The feature to notice here is a lone glutamate on an edge of the target, an acid with an arginine close by and a proline and an isoleucine just before it in the chain. The target is RNA 2',3'-cyclic phosphodiesterase from Kouleothrix, and the binder is a 63-residue minibinder.

Target sequence: MDTYRLFIAAPLPATVKAALVVAQQRFRRGGAPIKWAAPETMHLTLRFLGETAPNLLPALSAAIGQACAAFRAFRLSLTQIGAFPNLRQPTVVWAGVGGDTTTLTQLAAALDPSLAALGFTSERRPFRPHLTLGRARREATPTAIERLGDLLRALPQLPPIEWEIHEIMLFRSELRPAGAIYSAIAAYRLQDE
Starting binder: EPTVEEVKAMSREERQALYQDVEDEVERRLGGREPSFAIIRELAEAMLAGELTPEVAREIAER

That glutamate is E162, and its neighbours are R75, P160 and I161. The rest of the site is mostly one target helix, running from A14 past K17, A18 and V22 to R29, with P39 and E40 at the far end. The starting binder lays two helices across it. Helix 2 carries R12, Q16, Y19 and E23, and helix 3 carries I40, A44, M47 and L48.

Each step below edits the parent sequence, meaning the best design so far, and its edits are kept only if the result is predicted to be better. All structures and outcomes here are computed by a prediction model, and none has been tested in the lab.

Q: Does Q20R compromise predicted binding relative to the parent sequence?

A: No, it's a predicted improvement, and R20 is carried forward. Q20, on helix 2 of the binder, has no lasting contact with the target. R20 forms a salt bridge with the target's E162, although it also sits near R75, which has the same charge. Elsewhere, the binder's R12 picks up hydrogen bonds to Q157 and to the backbone of L158, while Q16 loses its bond to the backbone of E162. The likely gain is the new pairing of opposite charges.

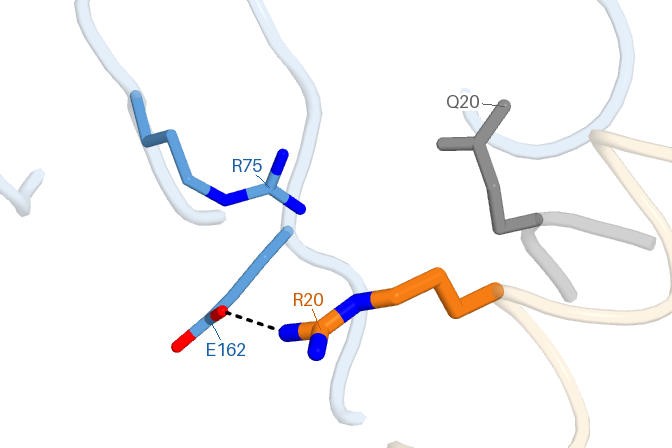
Q20R in close-up, with the old side chain gray, the new one orange and the target's R75 and E162 blue. Each close-up shows one of several predicted models, with close polar atoms joined by dashes; the text counts only contacts that most of the models share.

Q: I would be grateful to learn whether the variant with Q16W and A44G is expected to keep, gain or lose binding to the target.

A: It is likely to lose binding, and by a wide margin, so the parent sequence stands. Q16, on helix 2, rests against P160 and E162 and hydrogen-bonds to E162. A44, on helix 3, sits against the target's A18 and V21. The model finds no placement it trusts for the edited binder, so there are no new contacts to read. Tryptophan is far bulkier than glutamine and glycine tends to loosen a helix, but this step can't say which edit matters more.

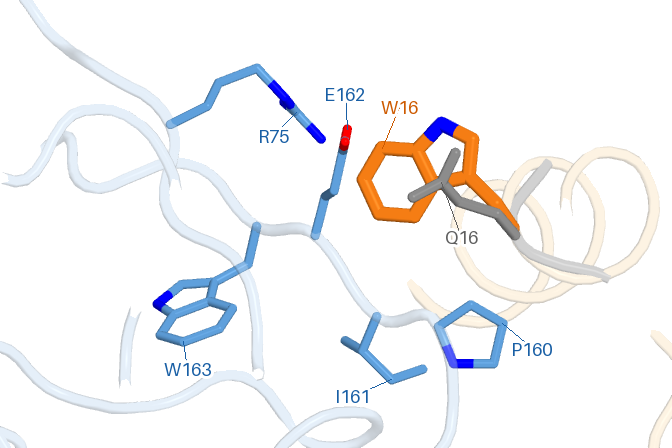
Q16W laid onto the earlier pose, near the target's P160, I161 and E162.

Q: If Q16W and E23Q were made together, would the binder be predicted to lose its grip on the target?

A: Yes, its grip is predicted to loosen, and neither edit is kept. W16 now lies against L158, P159 and P160, but the hydrogen bond to E162 is gone. E23, also on helix 2, touches P13 and T15 and hydrogen-bonds to T15 and to the backbone of A14 and T15. Q23 keeps the bond to T15 but trades the backbone bonds for one to the backbone of E162. R12 also loses its contacts with Q157 and L158. Lost polar contacts may explain the result, though the two edits can't be separated.

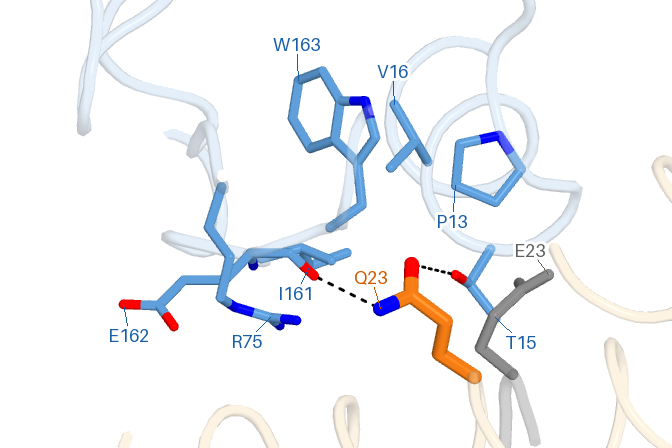
E23Q in close-up, near the target's T15, E162 and W163.

Q: Classify the predicted effect of Y19F with A44P on binding to the target as increased, decreased or unchanged.

A: Decreased, by a large amount, so the parent sequence is unchanged. Y19, on helix 2, leans on P160 and I161, while A44 sits against the target's A18 and V21. With both edits, the model can't settle on a reliable pose. Proline tends to break a helix when placed inside one, which makes A44P a plausible culprit, but the pair alone doesn't prove it.

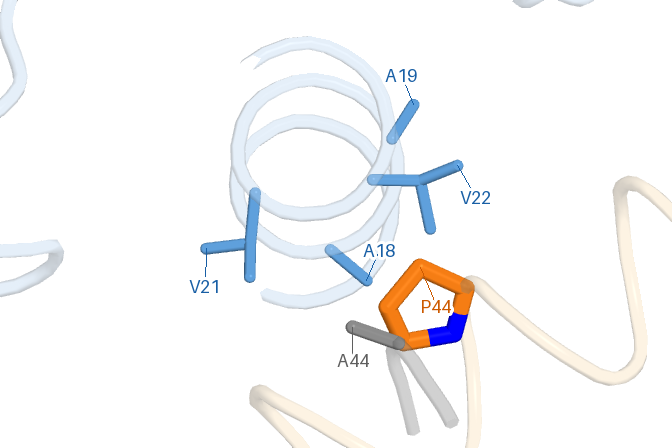
A44P in close-up, near the target's A18, V21 and V22.

Q: Is the variant with E23L and L48Y predicted to be the better binder here?

A: No, it is predicted to be much worse, and both edits are dropped. L23 keeps only its contact with T15, losing every hydrogen bond E23 made. L48, on helix 3, rests on the target's V22. Y48 reaches much more, including A19, A23, R26 and P159, and bonds to the backbone of A19. But the whole binder shifts, and the salt bridge between its E34 and the target's K17 disappears. Leucine can't replace glutamate's hydrogen bonds, which probably hurts, though the part played by Y48 is unclear.

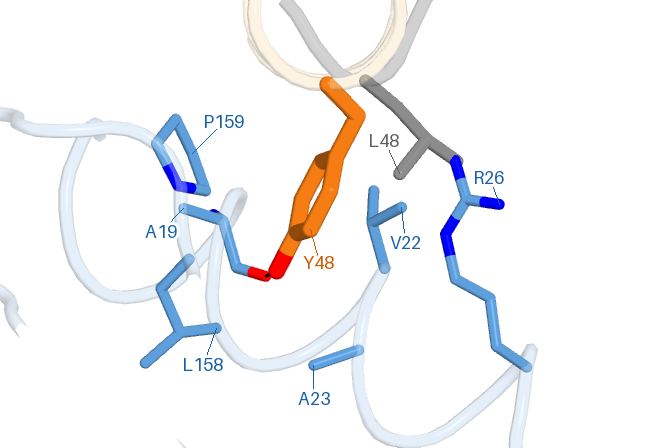
L48Y in close-up, with the old binder laid onto the new pose, near the target's A19, V22, R26 and P159.

Q: Does Q16N, made alone, compromise predicted binding relative to the parent sequence?

A: Yes, it is predicted to compromise it, so Q16 stays. N16 hydrogen-bonds to the backbone of P160 and touches I161, but gives up Q16's contacts with E162. R12 also lets go of Q157 and L158, while Y19 gains a contact with T15. Asparagine has the same amide group on a shorter side chain, so the likely cost is reach.

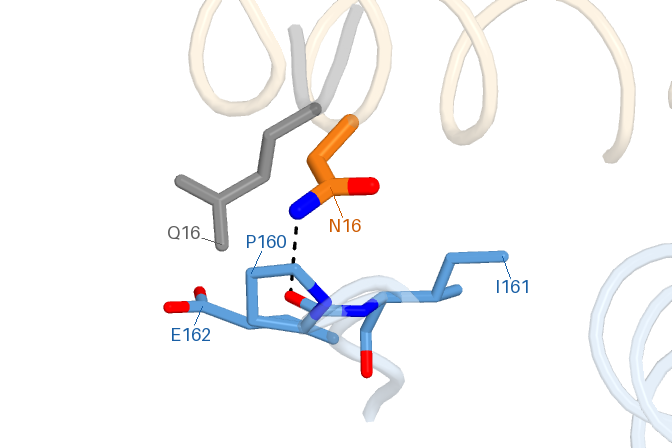
Q16N in close-up, near the target's P160, I161 and E162.

Q: I would be grateful to learn whether Y19F, on its own, is expected to keep, gain or lose binding.

A: It is likely to lose binding, and Y19 remains in the parent sequence. The edit removes only a hydroxyl group, and F19 still rests on P160 and I161. The visible losses are elsewhere, in R12's contacts with Q157 and L158. The contacts at position 19 don't explain the drop. Still, this loss is smaller than the one seen when Y19F came with A44P.

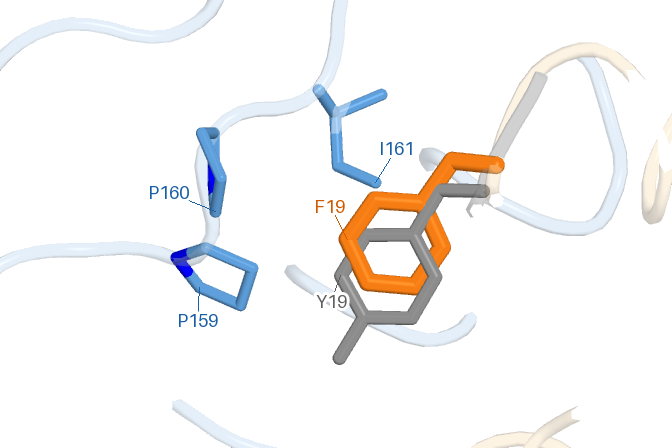
Y19F in close-up, near the target's P159, P160 and I161.

Q: If R20H were made, would the binder be predicted to lose its grip on the target?

A: Yes, its grip is predicted to loosen, so R20 is kept. H20 gives up the salt bridge with E162 and makes only a glancing contact with R75. Two smaller contacts also go, R12 with Q157 and the binder's L43 with A14. Histidine is shorter than arginine and usually carries less positive charge, so it is probably a weaker partner for the acid.

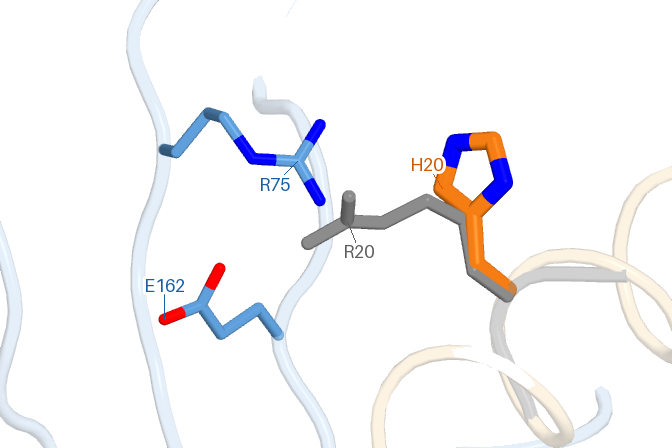
R20H in close-up, near the target's R75 and E162.

Q: Classify the predicted effect of R12P, Q16N, E23N and E45A, made together, as increased, decreased or unchanged.

A: Increased, and all four edits join the parent sequence. P12 no longer touches the target, so R12's contacts with Q157, L158 and P160 are gone. N16 now hydrogen-bonds to the backbone of both P160 and E162, and N23 keeps every contact E23 had with P13, A14 and T15. Position 45, on helix 3, has no lasting contact before or after. R20 loses its salt bridge with E162, while the backbone of the binder's F37 gains a hydrogen bond to E40. The contacts don't show which edit helps. Q16N was predicted to be worse alone, so its value seems to depend on its surroundings.

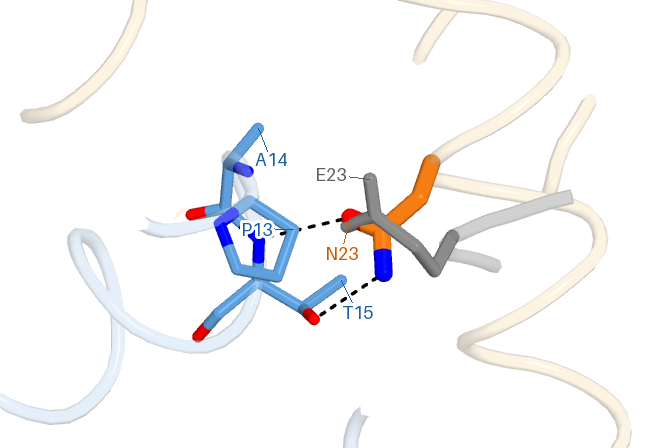
E23N in close-up, near the target's P13, A14 and T15.

Q: Is N23M predicted to be the better binder here?

A: No, it is predicted to be much worse, and N23 stays. This is a single edit, so the large drop belongs to it. The model offers no dependable pose, but what is at stake is clear: N23's hydrogen bonds to T15 and to the backbone of A14 and T15. Methionine is greasy and a poor hydrogen bonder, so it probably can't replace them.

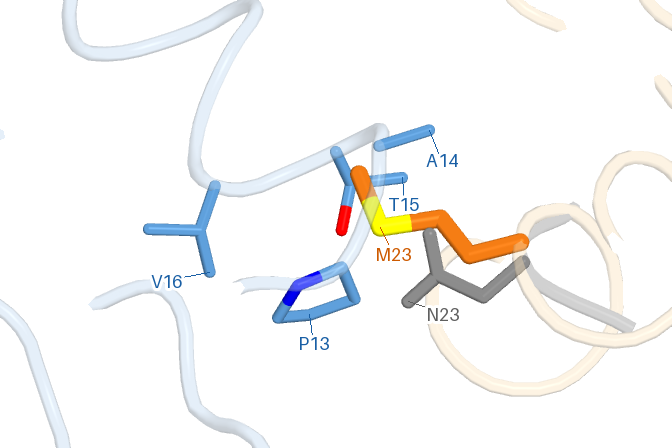
N23M laid onto the earlier pose, near the target's P13, A14 and T15.

Q: Do L43I, A44R, M47Q and L52M together compromise predicted binding relative to the parent sequence?

A: Yes, they are predicted to compromise it severely, and none is kept. M47, on helix 3, nestles against T15, A18, A19 and I161, and A44 against A18 and V21. L43 and L52 make only slight contact. No trustworthy pose comes back for the variant. Putting a large charged arginine and a polar glutamine on a greasy patch is a likely problem, but four edits at once leave the blame shared.

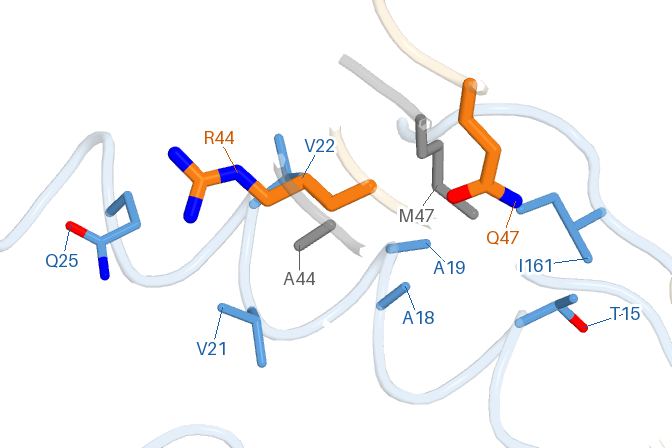
M47Q and A44R in close-up, near the target's A18, A19, V21 and I161.

Q: I would be grateful to learn whether N23R with V26L is expected to keep, gain or lose binding.

A: It is likely to lose binding, by a wide margin, so both edits are discarded. R23 only grazes I161 and makes none of N23's hydrogen bonds. V26, further along helix 2, touches A14, and L26 does not. The binder moves, and N16 loses its contacts with I161 and E162. Arginine's size and charge may not suit the spot N23 fills, though V26L could contribute.

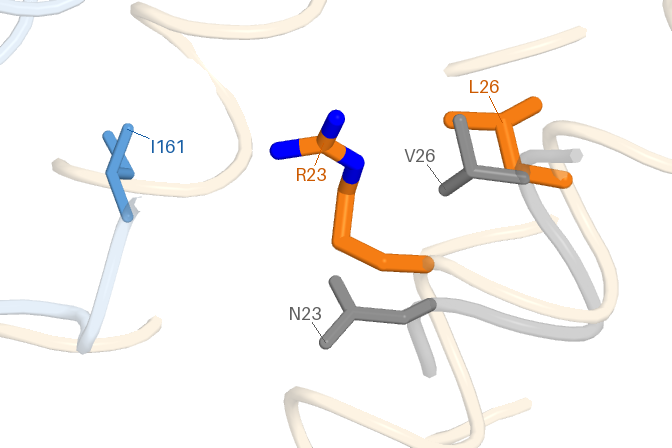
N23R and V26L in close-up, with the old binder laid onto the new pose, near the target's I161.

Q: If L48D and P54L were made, would the binder be predicted to lose its grip on the target?

A: No, its grip is predicted to tighten, and both edits are carried forward. D48 touches the target's V22, just as L48 did. Position 54, on helix 4, has no lasting contact with either residue. An acid may suit a stretch of target helix that also carries the arginines R26 and R29, but no salt bridge appears, and the contacts don't separate the two edits.

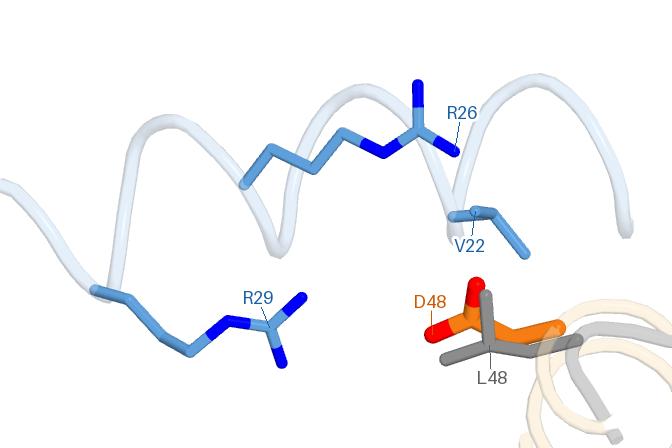
L48D in close-up, near the target's V22, R26 and R29.

Q: Classify the predicted effect of L43F on binding to the target as increased, decreased or unchanged.

A: Decreased, so L43 stays. L43, on helix 3, only brushes A14 and A18, while F43 makes fuller contact with A14. More contact doesn't bring a better prediction here. The larger ring may crowd its surroundings, but the contacts don't show that.

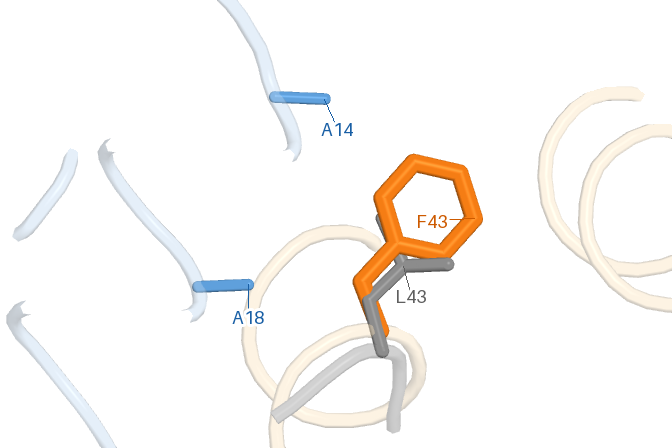
L43F in close-up, near the target's A14 and A18.

Q: Is the variant with N23W and A44V predicted to be the better binder here?

A: No, it is predicted to be far worse, and the parent sequence holds. N23's hydrogen bonds around A14 and T15 are at risk again, as is A44's close fit against A18 and V21. The model reaches no firm pose. Tryptophan is much larger than asparagine and can't offer the same amide, a likely handicap, but A44V may share the blame.

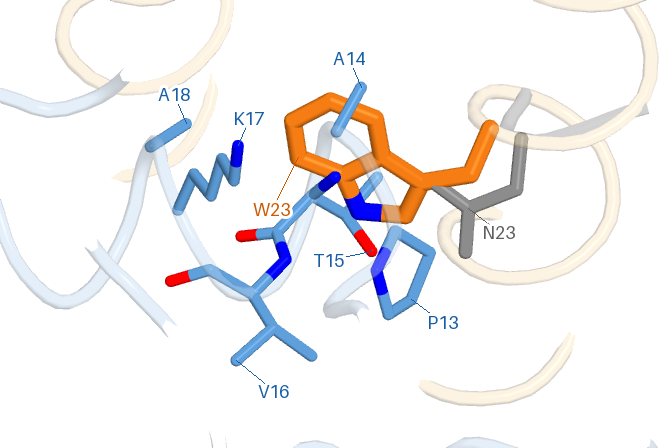
N23W laid onto the earlier pose, near the target's P13, A14, T15 and K17.

Q: Does N23I with I40P compromise predicted binding relative to the parent sequence?

A: Yes, it is predicted to compromise it badly, and neither edit survives. I40, on helix 3, sits against A14, K17 and P39. The predicted pose is too uncertain to read. Isoleucine can't make N23's side-chain hydrogen bonds, and proline tends to disrupt a helix, so either edit could be costly.

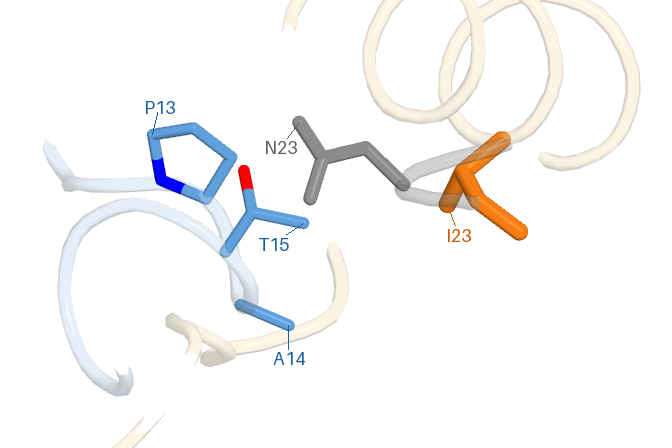
N23I laid onto the earlier pose, near the target's P13, A14 and T15.

Q: I would be grateful to learn whether N16E, E34Q, A44I and D48L together are expected to keep, gain or lose binding.

A: They are likely to lose binding, by a large margin, and all four are rejected. E16 would put an acid beside the target's E162, and Q34 would give up the charge that pairs E34 with K17. A44I adds bulk against A18 and V21, and D48L restores the original leucine beside V22. With no pose to rely on, the clash of like charges at position 16 is only one candidate cause.

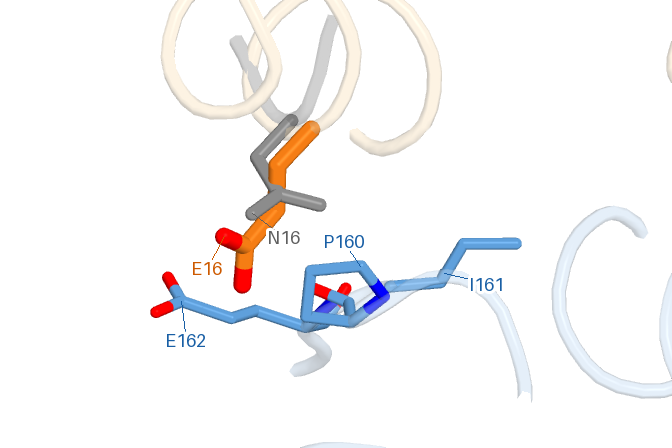
N16E laid onto the earlier pose, near the target's P160, I161 and E162.

The best design overall is therefore the parent sequence set by L48D and P54L. It also carries Q20R, R12P, Q16N, E23N and E45A, and is predicted to be far better than the starting binder.

Final binder: EPTVEEVKAMSPEERNALYRDVNDEVERRLGGREPSFAIIRELAAAMDAGELTLEVAREIAER

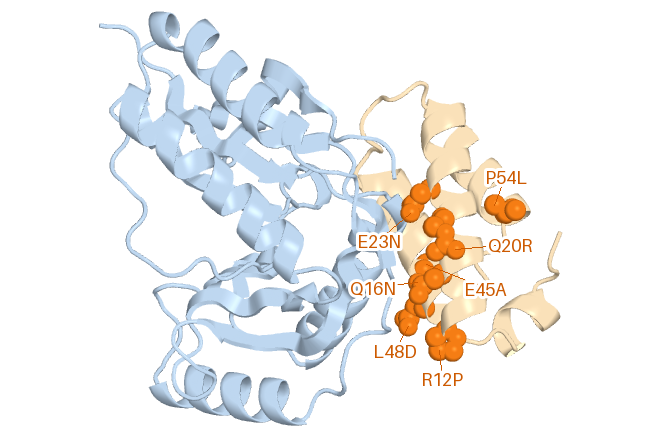
The whole final complex, with the target pale blue, the binder pale orange and the side chains that differ from the start shown as orange spheres.

What does this target want from a binder? The predictions most clearly favor a compact polar side chain at position 23, to hydrogen-bond with T15 and the backbone of A14 and T15. Glutamate and asparagine both make those contacts. Methionine alone is predicted to be very costly, and leucine, isoleucine, tryptophan and arginine all appear in variants that fall far behind, though always with another edit.

Near E162, arginine at position 20 is favored over glutamine and histidine. Its salt bridge is absent from the final model, where it lies against R75, so that bond can't be the whole story. Position 16 favors a neutral amide. Glutamine does better in the early background, while asparagine belongs to the later winning set. Tryptophan and glutamate appear only in losing combinations. Keep tyrosine at 19, even though the contacts don't say why its hydroxyl matters.

On helix 3, the predictions favor small alanine at 44, against A18 and V21. Glycine, proline, valine, isoleucine and arginine all appear in variants predicted to be far worse, though none was tried alone. Greasy I40 and M47 cover the neighbouring surface, and E34 pairs with K17, so all three are sensible to keep. Aspartate at 48 looks favorable, with the doubt that it arrived alongside P54L. Above all, avoid proline within the contacting helices and greasy side chains at position 23, and don't assume that more contact means a better binder.